Minibinder Design Against a DciA Family Protein

The target was a DciA family protein from Ottowia thiooxydans.

Target sequence: MQTYRRSTSVSLLQAVEGAPTLSHLSHLASQSAVRLALIRPLMPKLLQAAVQAGALEEGSWCLLVPNSAAAAKLRQMTPSLLEVLQARGHPVEKLRIKIITTTGQPGFRR

Starting binder sequence: DALEEAEEMIIEMAKKNGREDKIPAYKKDFKILKKKGFSKKIKKEFKKAVKYGMKRDSEEALIILEKLLKILVKQILSNQ

Structure prediction before any mutation:
Amino acid sequence: MQTYRRSTSVSLLQAVEGAPTLSHLSHLASQSAVRLALIRPLMPKLLQAAVQAGALEEGSWCLLVPNSAAAAKLRQMTPSLLEVLQARGHPVEKLRIKIITTTGQPGFRR
Amino acid sequence: DALEEAEEMIIEMAKKNGREDKIPAYKKDFKILKKKGFSKKIKKEFKKAVKYGMKRDSEEALIILEKLLKILVKQILSNQ
Repeated sequence: MQTYRRSTSVSLLQAVEGAPTLSHLSHLASQSAVRLALIRPLMPKLLQAAVQAGALEEGSWCLLVPNSAAAAKLRQMTPSLLEVLQARGHPVEKLRIKIITTTGQPGFRR
Repeated sequence: DALEEAEEMIIEMAKKNGREDKIPAYKKDFKILKKKGFSKKIKKEFKKAVKYGMKRDSEEALIILEKLLKILVKQILSNQ
């Protein structure tokens, strides 16, 4: 009845089949990761280790950093980073920077 | 709740595939997902994807679900 091909393996596309919102998010996440890989080497070592790729939505791209010092450095570099991204065929219109803090809260309770 | 069910399934997969070492990280990620702001539509879709992976019950499937979990976590963190 069913045709077997290489379909015995699990893929991200198969897991999100019939899940259009997730499928779209996974595609954007891939595009976000590609962009970060292109610009991470241009950053100071400490920033390279701390920065994480965030959401990409209609040319607005978010990068996640651990504190305000990292955010300030990243903002200072933004014009250069956007220029490199455009030169490499992955333009970004706006870079958003979000500080993600772990203020010692162990998590939600009730 | 769809997220509680998804979490239970991923933890079960981790145990069955010898990856109990990852369970603390999964629990931390699910705490983030349970914050307000996540739509019911995304939660239901995620549970559906986790159920798909559970039917395969392999480490390859677990890795795929882990990738989806990270995508959702980063979506939340970008929009808080």

Every structure and binding outcome described here came from computation, and none from experiment.

Round 1. When introduced into the starting binder, R56Q+I63K was predicted to improve binding. Binder Arg56, in helix 3, had packed against target Val10. The shorter, neutral glutamine lay along target Ser7, Thr8 and Ser9 and hydrogen-bonded to the backbone of Thr8 and Leu12, a suitable role for an amide beside exposed main chain. Nearby packing shifted, with binder Tyr52 and Leu65 reaching target Leu12. Position 63 made no lasting contact as either residue, so Gln56 was the likelier contributor. Both mutations were carried forward in the new incumbent.

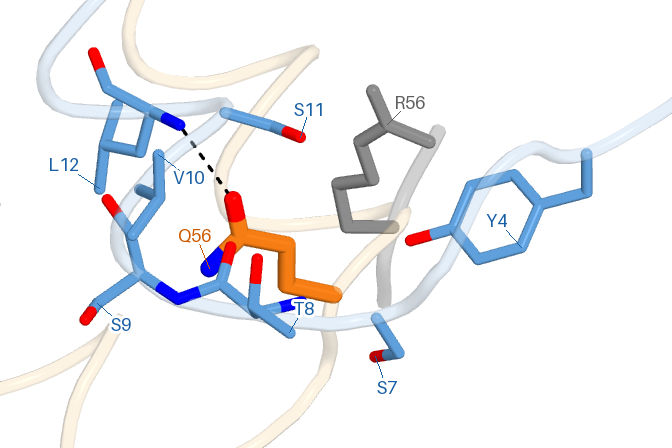
R56Q beside target Tyr4 and Ser7 through Leu12, with the old side chain in gray, the new one in orange and target residues in blue. Here and below, any dashes link polar atoms that lie close in one sampled model; the text follows the consensus of the predictions, so the two can differ.

Round 2. With I32M+E45M, the binder was predicted to underperform the incumbent by a wide margin. Binder Glu45, in helix 3, had packed against target Ala19, Thr21 and Leu22, hydrogen-bonding to the backbone of the last two and to the Thr21 side chain. Methionine kept the packing but lost the hydrogen bonds. Position 32, in helix 2, stayed off the target, which suggested that the missing carboxylate was the main cost.

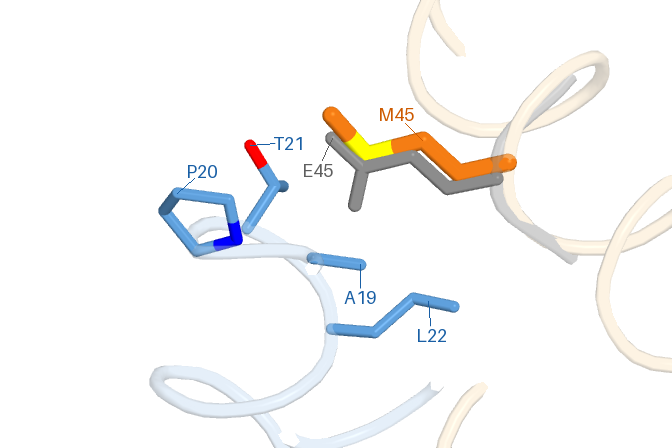
E45M beside target Ala19, Pro20, Thr21 and Leu22.

Round 3. The predicted effect of G53Y+Q80S on binding was strongly unfavorable. Binder Gly53, in helix 3, had only grazed target Leu12. Tyrosine reached target Ala15, but the pose shifted, and binder Tyr52 and Ile64 lost packing on that same target helix. At the binder's C-terminus, Gln80 had brushed target Ile100, whereas Ser80 made a backbone hydrogen bond to target Lys98. A large ring in place of glycine may have pushed the helices apart.

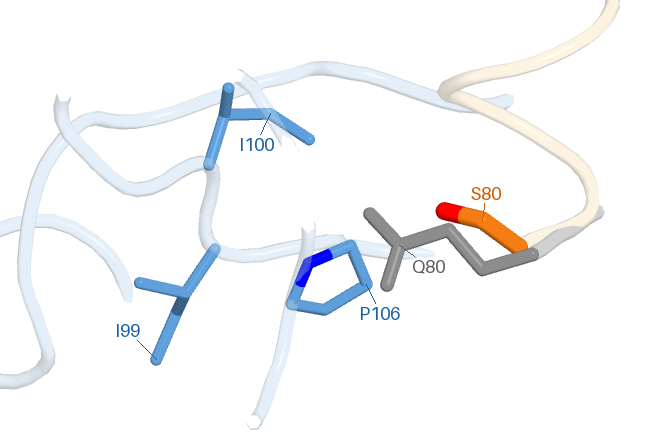
Q80S near target Ile99, Ile100 and Pro106.

Round 4. The E45M+S78F variant's predicted binding fell far below the incumbent's, and no reliable pose emerged. Besides removing the Glu45 carboxylate, this pair replaced binder Ser78 at the end of helix 4. That serine had nestled against target Ala55 and Cys62, hydrogen-bonding to the Ala55 backbone and, through its own backbone, to target Arg96. Met45 had still allowed a pose in round 2, so a bulky ring on these target strands probably added to the damage.

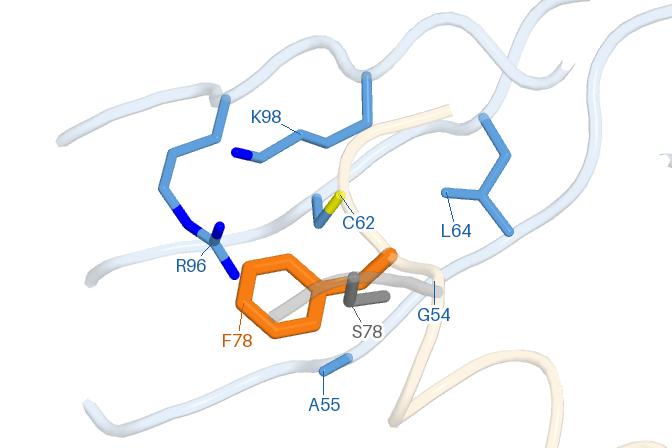
S78F, with the variant laid onto the earlier design's pose, near target Gly54, Ala55, Cys62, Leu64, Arg96 and Lys98.

Round 5. Introducing D29E+L72F was predicted to impair binding. Binder Leu72, in helix 4, had lightly touched target Leu22 and Leu25, and phenylalanine packed against both. Position 29, in helix 2, had no persistent contact before or after. The contacts did not explain the loss, and the added hydrophobic packing brought no net benefit.

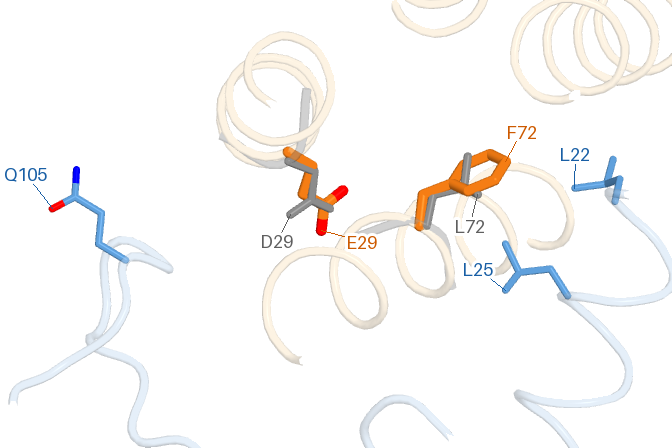
L72F and D29E, shown with target Leu22, Leu25 and Gln105.

Round 6. The binder bearing Y52H+L77I was predicted to perform like the incumbent. Histidine at binder position 52 preserved the tyrosine's packing on target Leu12 and Ala15, suggesting that a smaller ring could serve. In helix 4, Ile77 kept the leucine's contact with target Leu64 but lost target Ile100. Neither mutation was retained.

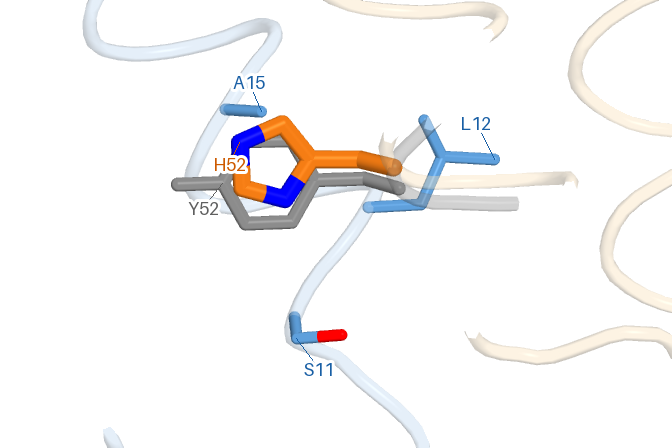
Y52H beside target Ser11, Leu12 and Ala15.

Round 7. For K28F+K41M, the computed effect on binding was essentially null. Binder Lys28, in helix 2, had skimmed the target loop from Thr102 to Gly104, and phenylalanine packed on Gly104. Binder Lys41, in helix 3, had grazed target Pro20 and Thr21, while methionine grazed only Thr21. These peripheral sites apparently offered hydrophobic side chains little to bury, and the incumbent stood.

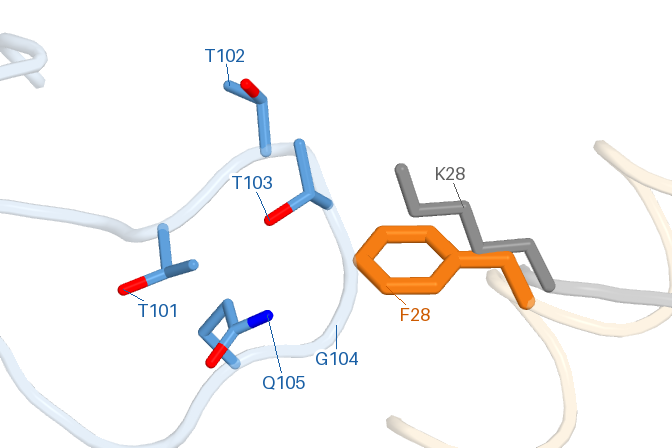
K28F beside the target segment from Thr101 to Gln105.

Round 8. The F46T+L68A variant was predicted to bind far less well than the incumbent and could not be placed on the target with confidence. Binder Phe46, in helix 3, had made slight contact with target Leu22, and binder Leu68, in helix 4, had packed on target Val16. Shrinking both plausibly hollowed out the hydrophobic interface or weakened the binder's own core, though their shares could not be separated.

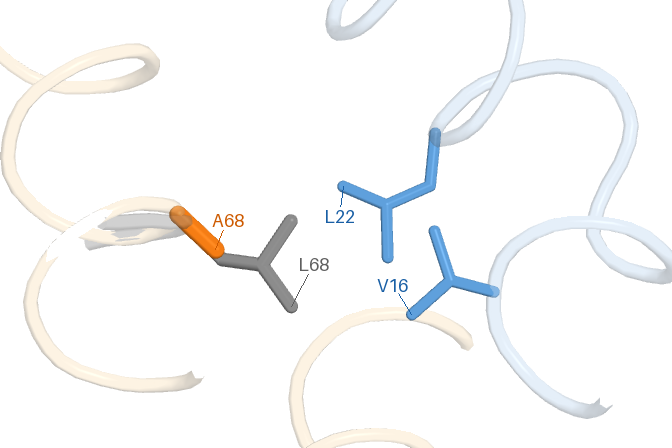
L68A, with the variant laid onto the earlier design's pose, near target Val16 and Leu22.

Round 9. When placed in the binder, E45V+Q56L severely impaired predicted binding. Val45 still packed on target Ala19 and Leu22 but lost Thr21 and all the glutamate's hydrogen bonds. Leu56 touched only target Thr8 and gave up the glutamine's bonds to the target backbone. A new hydrogen bond from binder Glu60 to target Ser9 did not make up the difference. Both sites appeared to need polar groups that hydrocarbon side chains could not supply.

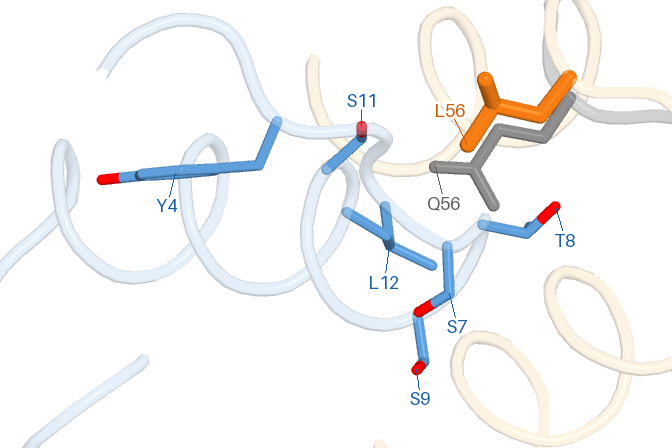
Q56L near target Tyr4, Ser7, Thr8, Ser9, Ser11 and Leu12.

Round 10. With A61Y+L68R in helix 4, the binder was expected to underperform the incumbent badly. Binder Ala61 had brushed target Leu12, but tyrosine found no stable contact. Arg68 left target Val16, packed against Glu17 and Leu22, and hydrogen-bonded to Ser26. The pose moved, costing binder Glu45 its bond to the target Thr21 backbone and stripping binder Ile64 and Leu65 of packing. A charged group seemed ill suited to this nonpolar patch, although the tyrosine's bulk may also have contributed.

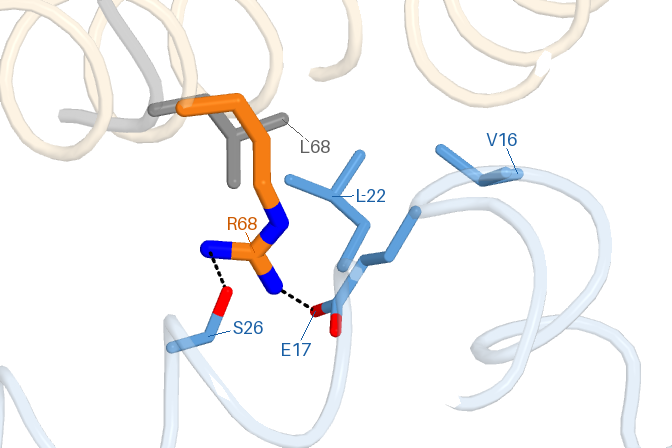
L68R among target Val16, Glu17, Leu22 and Ser26.

Round 11. The modelled effect of K55R+I71L on binding was unfavorable. Binder position 55, in helix 3, held no steady contact as lysine or arginine. In helix 4, Leu71 packed on target Leu25, Ser26 and Ala29, just as isoleucine had, and binder Tyr52 gained target Val10. The contacts gave no clear reason for the decline, though isoleucine's branching may have fitted this surface more closely.

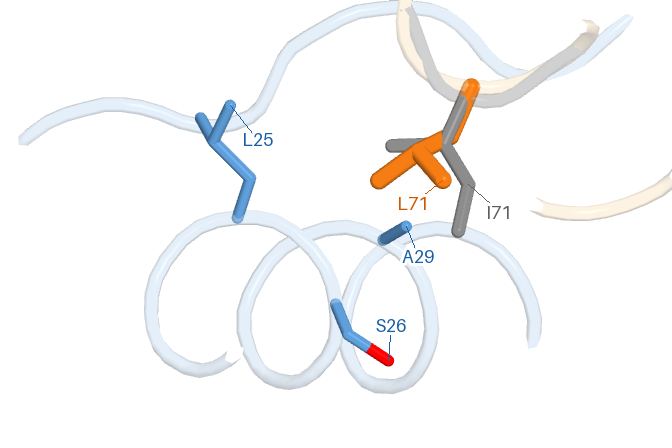
I71L against target Leu25, Ser26 and Ala29.

Round 12. The E66D+L72M variant's predicted binding paralleled the incumbent's. Binder position 66, in helix 4, remained out of contact, and Met72 touched target Leu22 and Leu25 as lightly as leucine had. Small gains in packing elsewhere came with small losses. Position 72 thus appeared to tolerate a flexible side chain of similar size, but the pair was not carried forward.

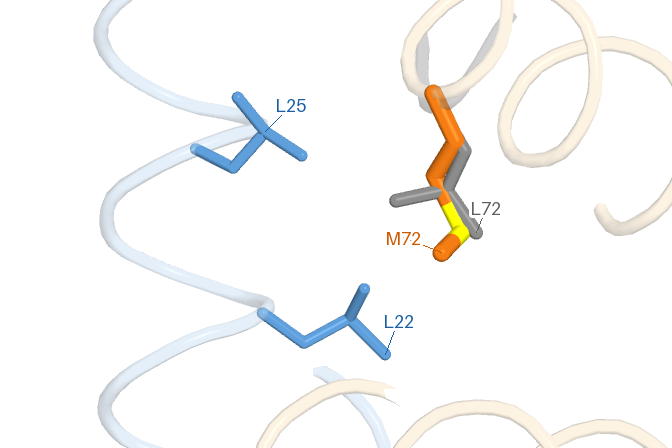
L72M beside target Leu22 and Leu25.

Round 13. Introducing E45Y+S78Y was predicted to impair binding severely, and the complex had no dependable pose. Binder Glu45 had bonded to target Thr21 and Leu22, and binder Ser78 to target Ala55 and Arg96. Tyrosine can form hydrogen bonds too, but its hydroxyl sits at the end of a large, rigid ring, probably too far out to substitute at these close-fitting sites.

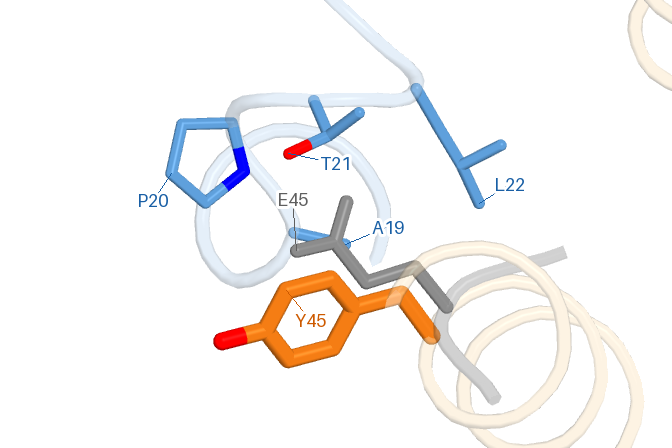
E45Y with target Ala19, Pro20, Thr21 and Leu22.

Round 14. The binder carrying Y52F+Q75M underperformed the incumbent in the prediction. Phe52 kept target Ala15 but lost Leu12. Binder Gln75, in helix 4, had hydrogen-bonded to target Glu57, whereas methionine packed on target Leu25 instead. Binder Glu60 gained contact with target Ser9. Each mutation removed a polar group and an existing interaction, so either could have caused the loss.

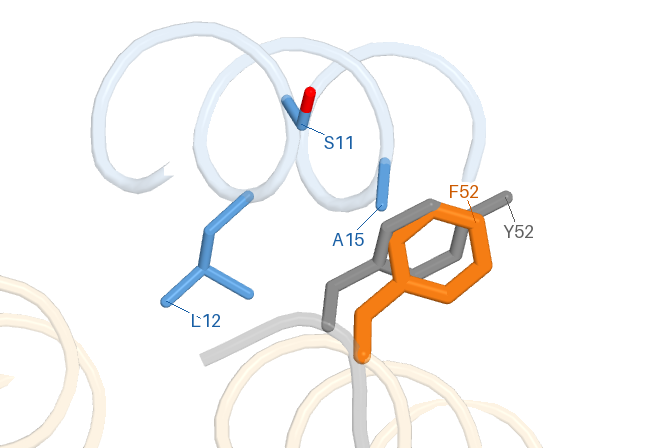
Y52F beside target Ser11, Leu12 and Ala15.

Round 15. For E45D+L68V, the predicted effect on binding was unfavorable. Asp45 kept the hydrogen bond to the target Thr21 side chain but no longer bonded to the backbone of Thr21 or Leu22. The smaller Val68 traded target Val16 for Leu22. The decline was milder than in the earlier rounds that altered binder Glu45, consistent with a carboxylate that still helped but was too short to do the whole job.

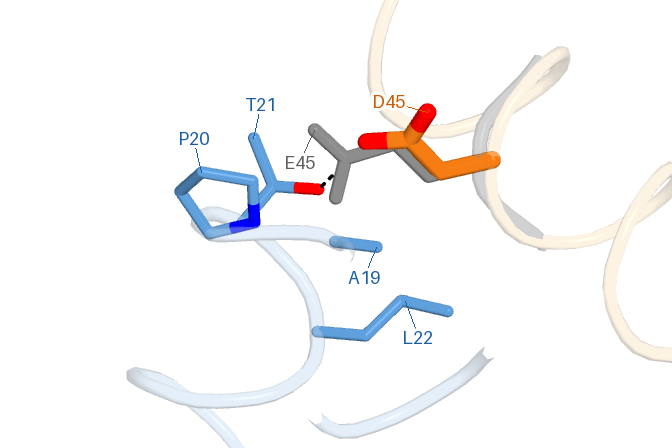
E45D beside target Ala19, Pro20, Thr21 and Leu22.

Round 16. The E45V+I71N variant's computed binding lagged far behind the incumbent's, with no convincing pose. Valine again removed the hydrogen-bonding group at binder position 45, while asparagine put a polar amide where Ile71 had covered target Leu25, Ser26 and Ala29. Because Val45 had permitted a pose in round 9, losing this hydrophobic contact likely compounded the harm.

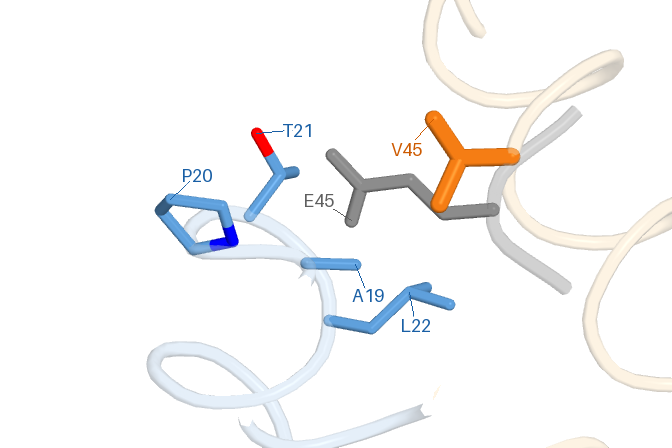
E45V with target Ala19, Pro20, Thr21 and Leu22.

Round 17. When introduced into the binder, E45F+E66L was predicted to weaken binding greatly. Phe45 packed on target Ala19 and Leu22 but made none of the glutamate's hydrogen bonds, and binder Leu68 lost target Val16. Position 66 again stayed clear of the target. As in round 2, the evidence pointed to position 45, where nonpolar packing seemed no replacement for the carboxylate.

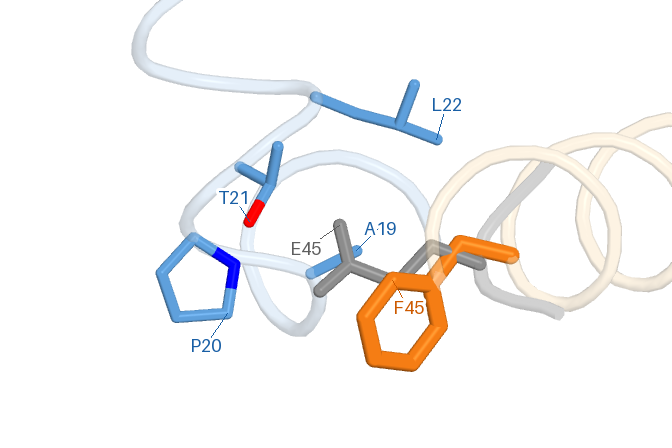
E45F beside target Ala19, Pro20, Thr21 and Leu22.

Round 18. With K55M+L68I, the binder was predicted to underperform the incumbent. Met55 grazed target Thr8 and Ser9, where lysine had made no regular contact, and binder Tyr52 gained target Val10. Ile68 packed on target Val16 as leucine had. The contacts left the result unexplained, although a β-branched residue at position 68 might have fitted less comfortably.

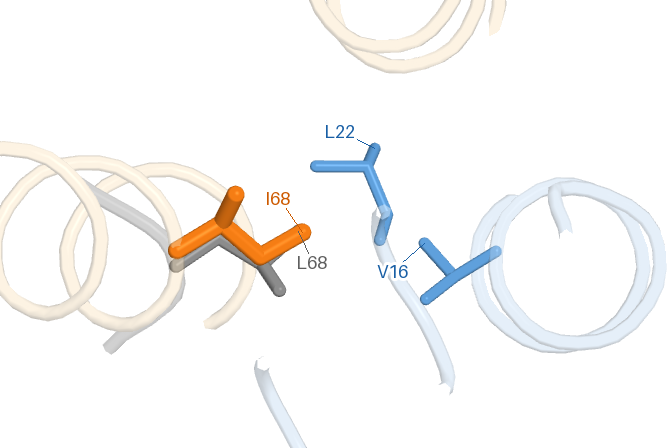
L68I near target Val16 and Leu22.

Round 19. The predicted effect of I42L+A49I, both in helix 3, was favorable. Binder Ile42 had packed only on target Thr21, and leucine extended that contact to Leu22 and Leu25. Binder Ala49 had barely reached target Leu12, Val16 and Leu22, whereas isoleucine packed against Ala15, Val16, Ala19 and Leu22. Together they appeared to fill spare hydrophobic space on either side of binder Glu45 while preserving its hydrogen bonds. Neither was tested alone, and both were carried forward.

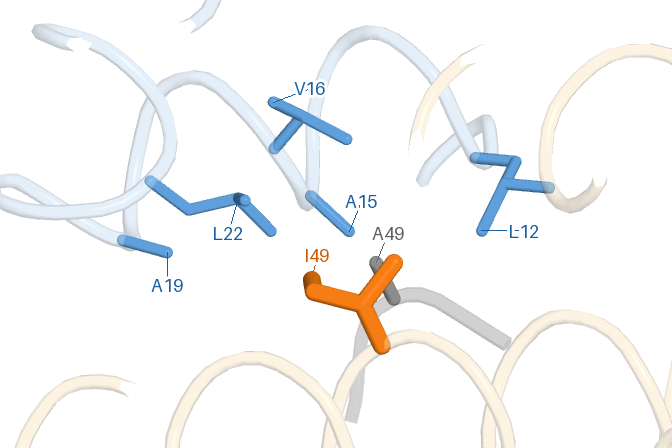
A49I among target Leu12, Ala15, Val16, Ala19 and Leu22.

The round 19 variant was the best design overall. It differed from the start by I42L+A49I+R56Q+I63K, had a confidently modelled interface, and was predicted to bind far better than the starting binder.

Final binder sequence: DALEEAEEMIIEMAKKNGREDKIPAYKKDFKILKKKGFSKKLKKEFKKIVKYGMKQDSEEALKILEKLLKILVKQILSNQ

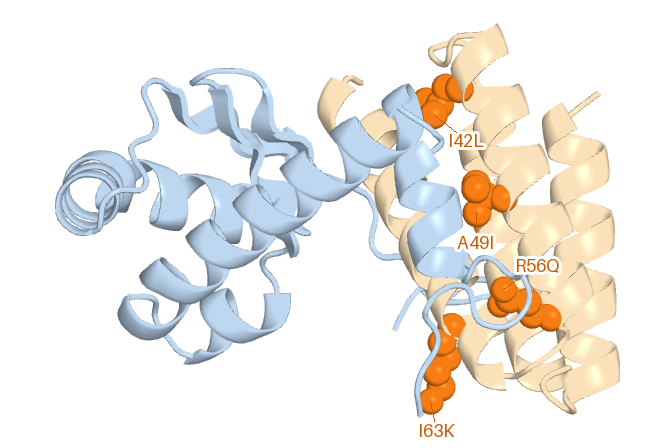
The final complex, with the target in pale blue, the binder in pale orange and the side chains that differ from the start as orange spheres.

The predictions favored a binder whose helices 3 and 4 covered the target's helical surface from Leu12 to Ala29 with aliphatic side chains. Binder Leu42, Ile49 and Leu68 converged on target Leu22, binder Ile64 and Leu65 covered target Leu12, and binder Ile71 lay over target Leu25, Ser26 and Ala29. Binder position 52 accepted tyrosine or histidine against target Ala15, while binder Leu77 packed on target Leu64 and Ile100.

Around that surface, the predictions favored polar groups of the right length. The clearest case was binder Glu45, bonded to target Thr21 and the Leu22 backbone: every variant that replaced it fared worse, though each carried a second mutation. Binder Gln56 supplied an amide to the target's N-terminal backbone, at Val10 in the final model. Binder Gln75 bonded to target Glu57, and the small Ser78 fitted against target Ala55 and Cys62.

With the caution that all mutations came in pairs, the predictions argued against nonpolar residues at binder positions 45 and 56, large rings at 53 and 78, smaller, β-branched or charged residues at 68, and a polar residue at 71. Added hydrophobic contact was favored at positions 42 and 49, where the surrounding hydrogen bonds survived, and brought no predicted gain at the rim or in exchange for those bonds.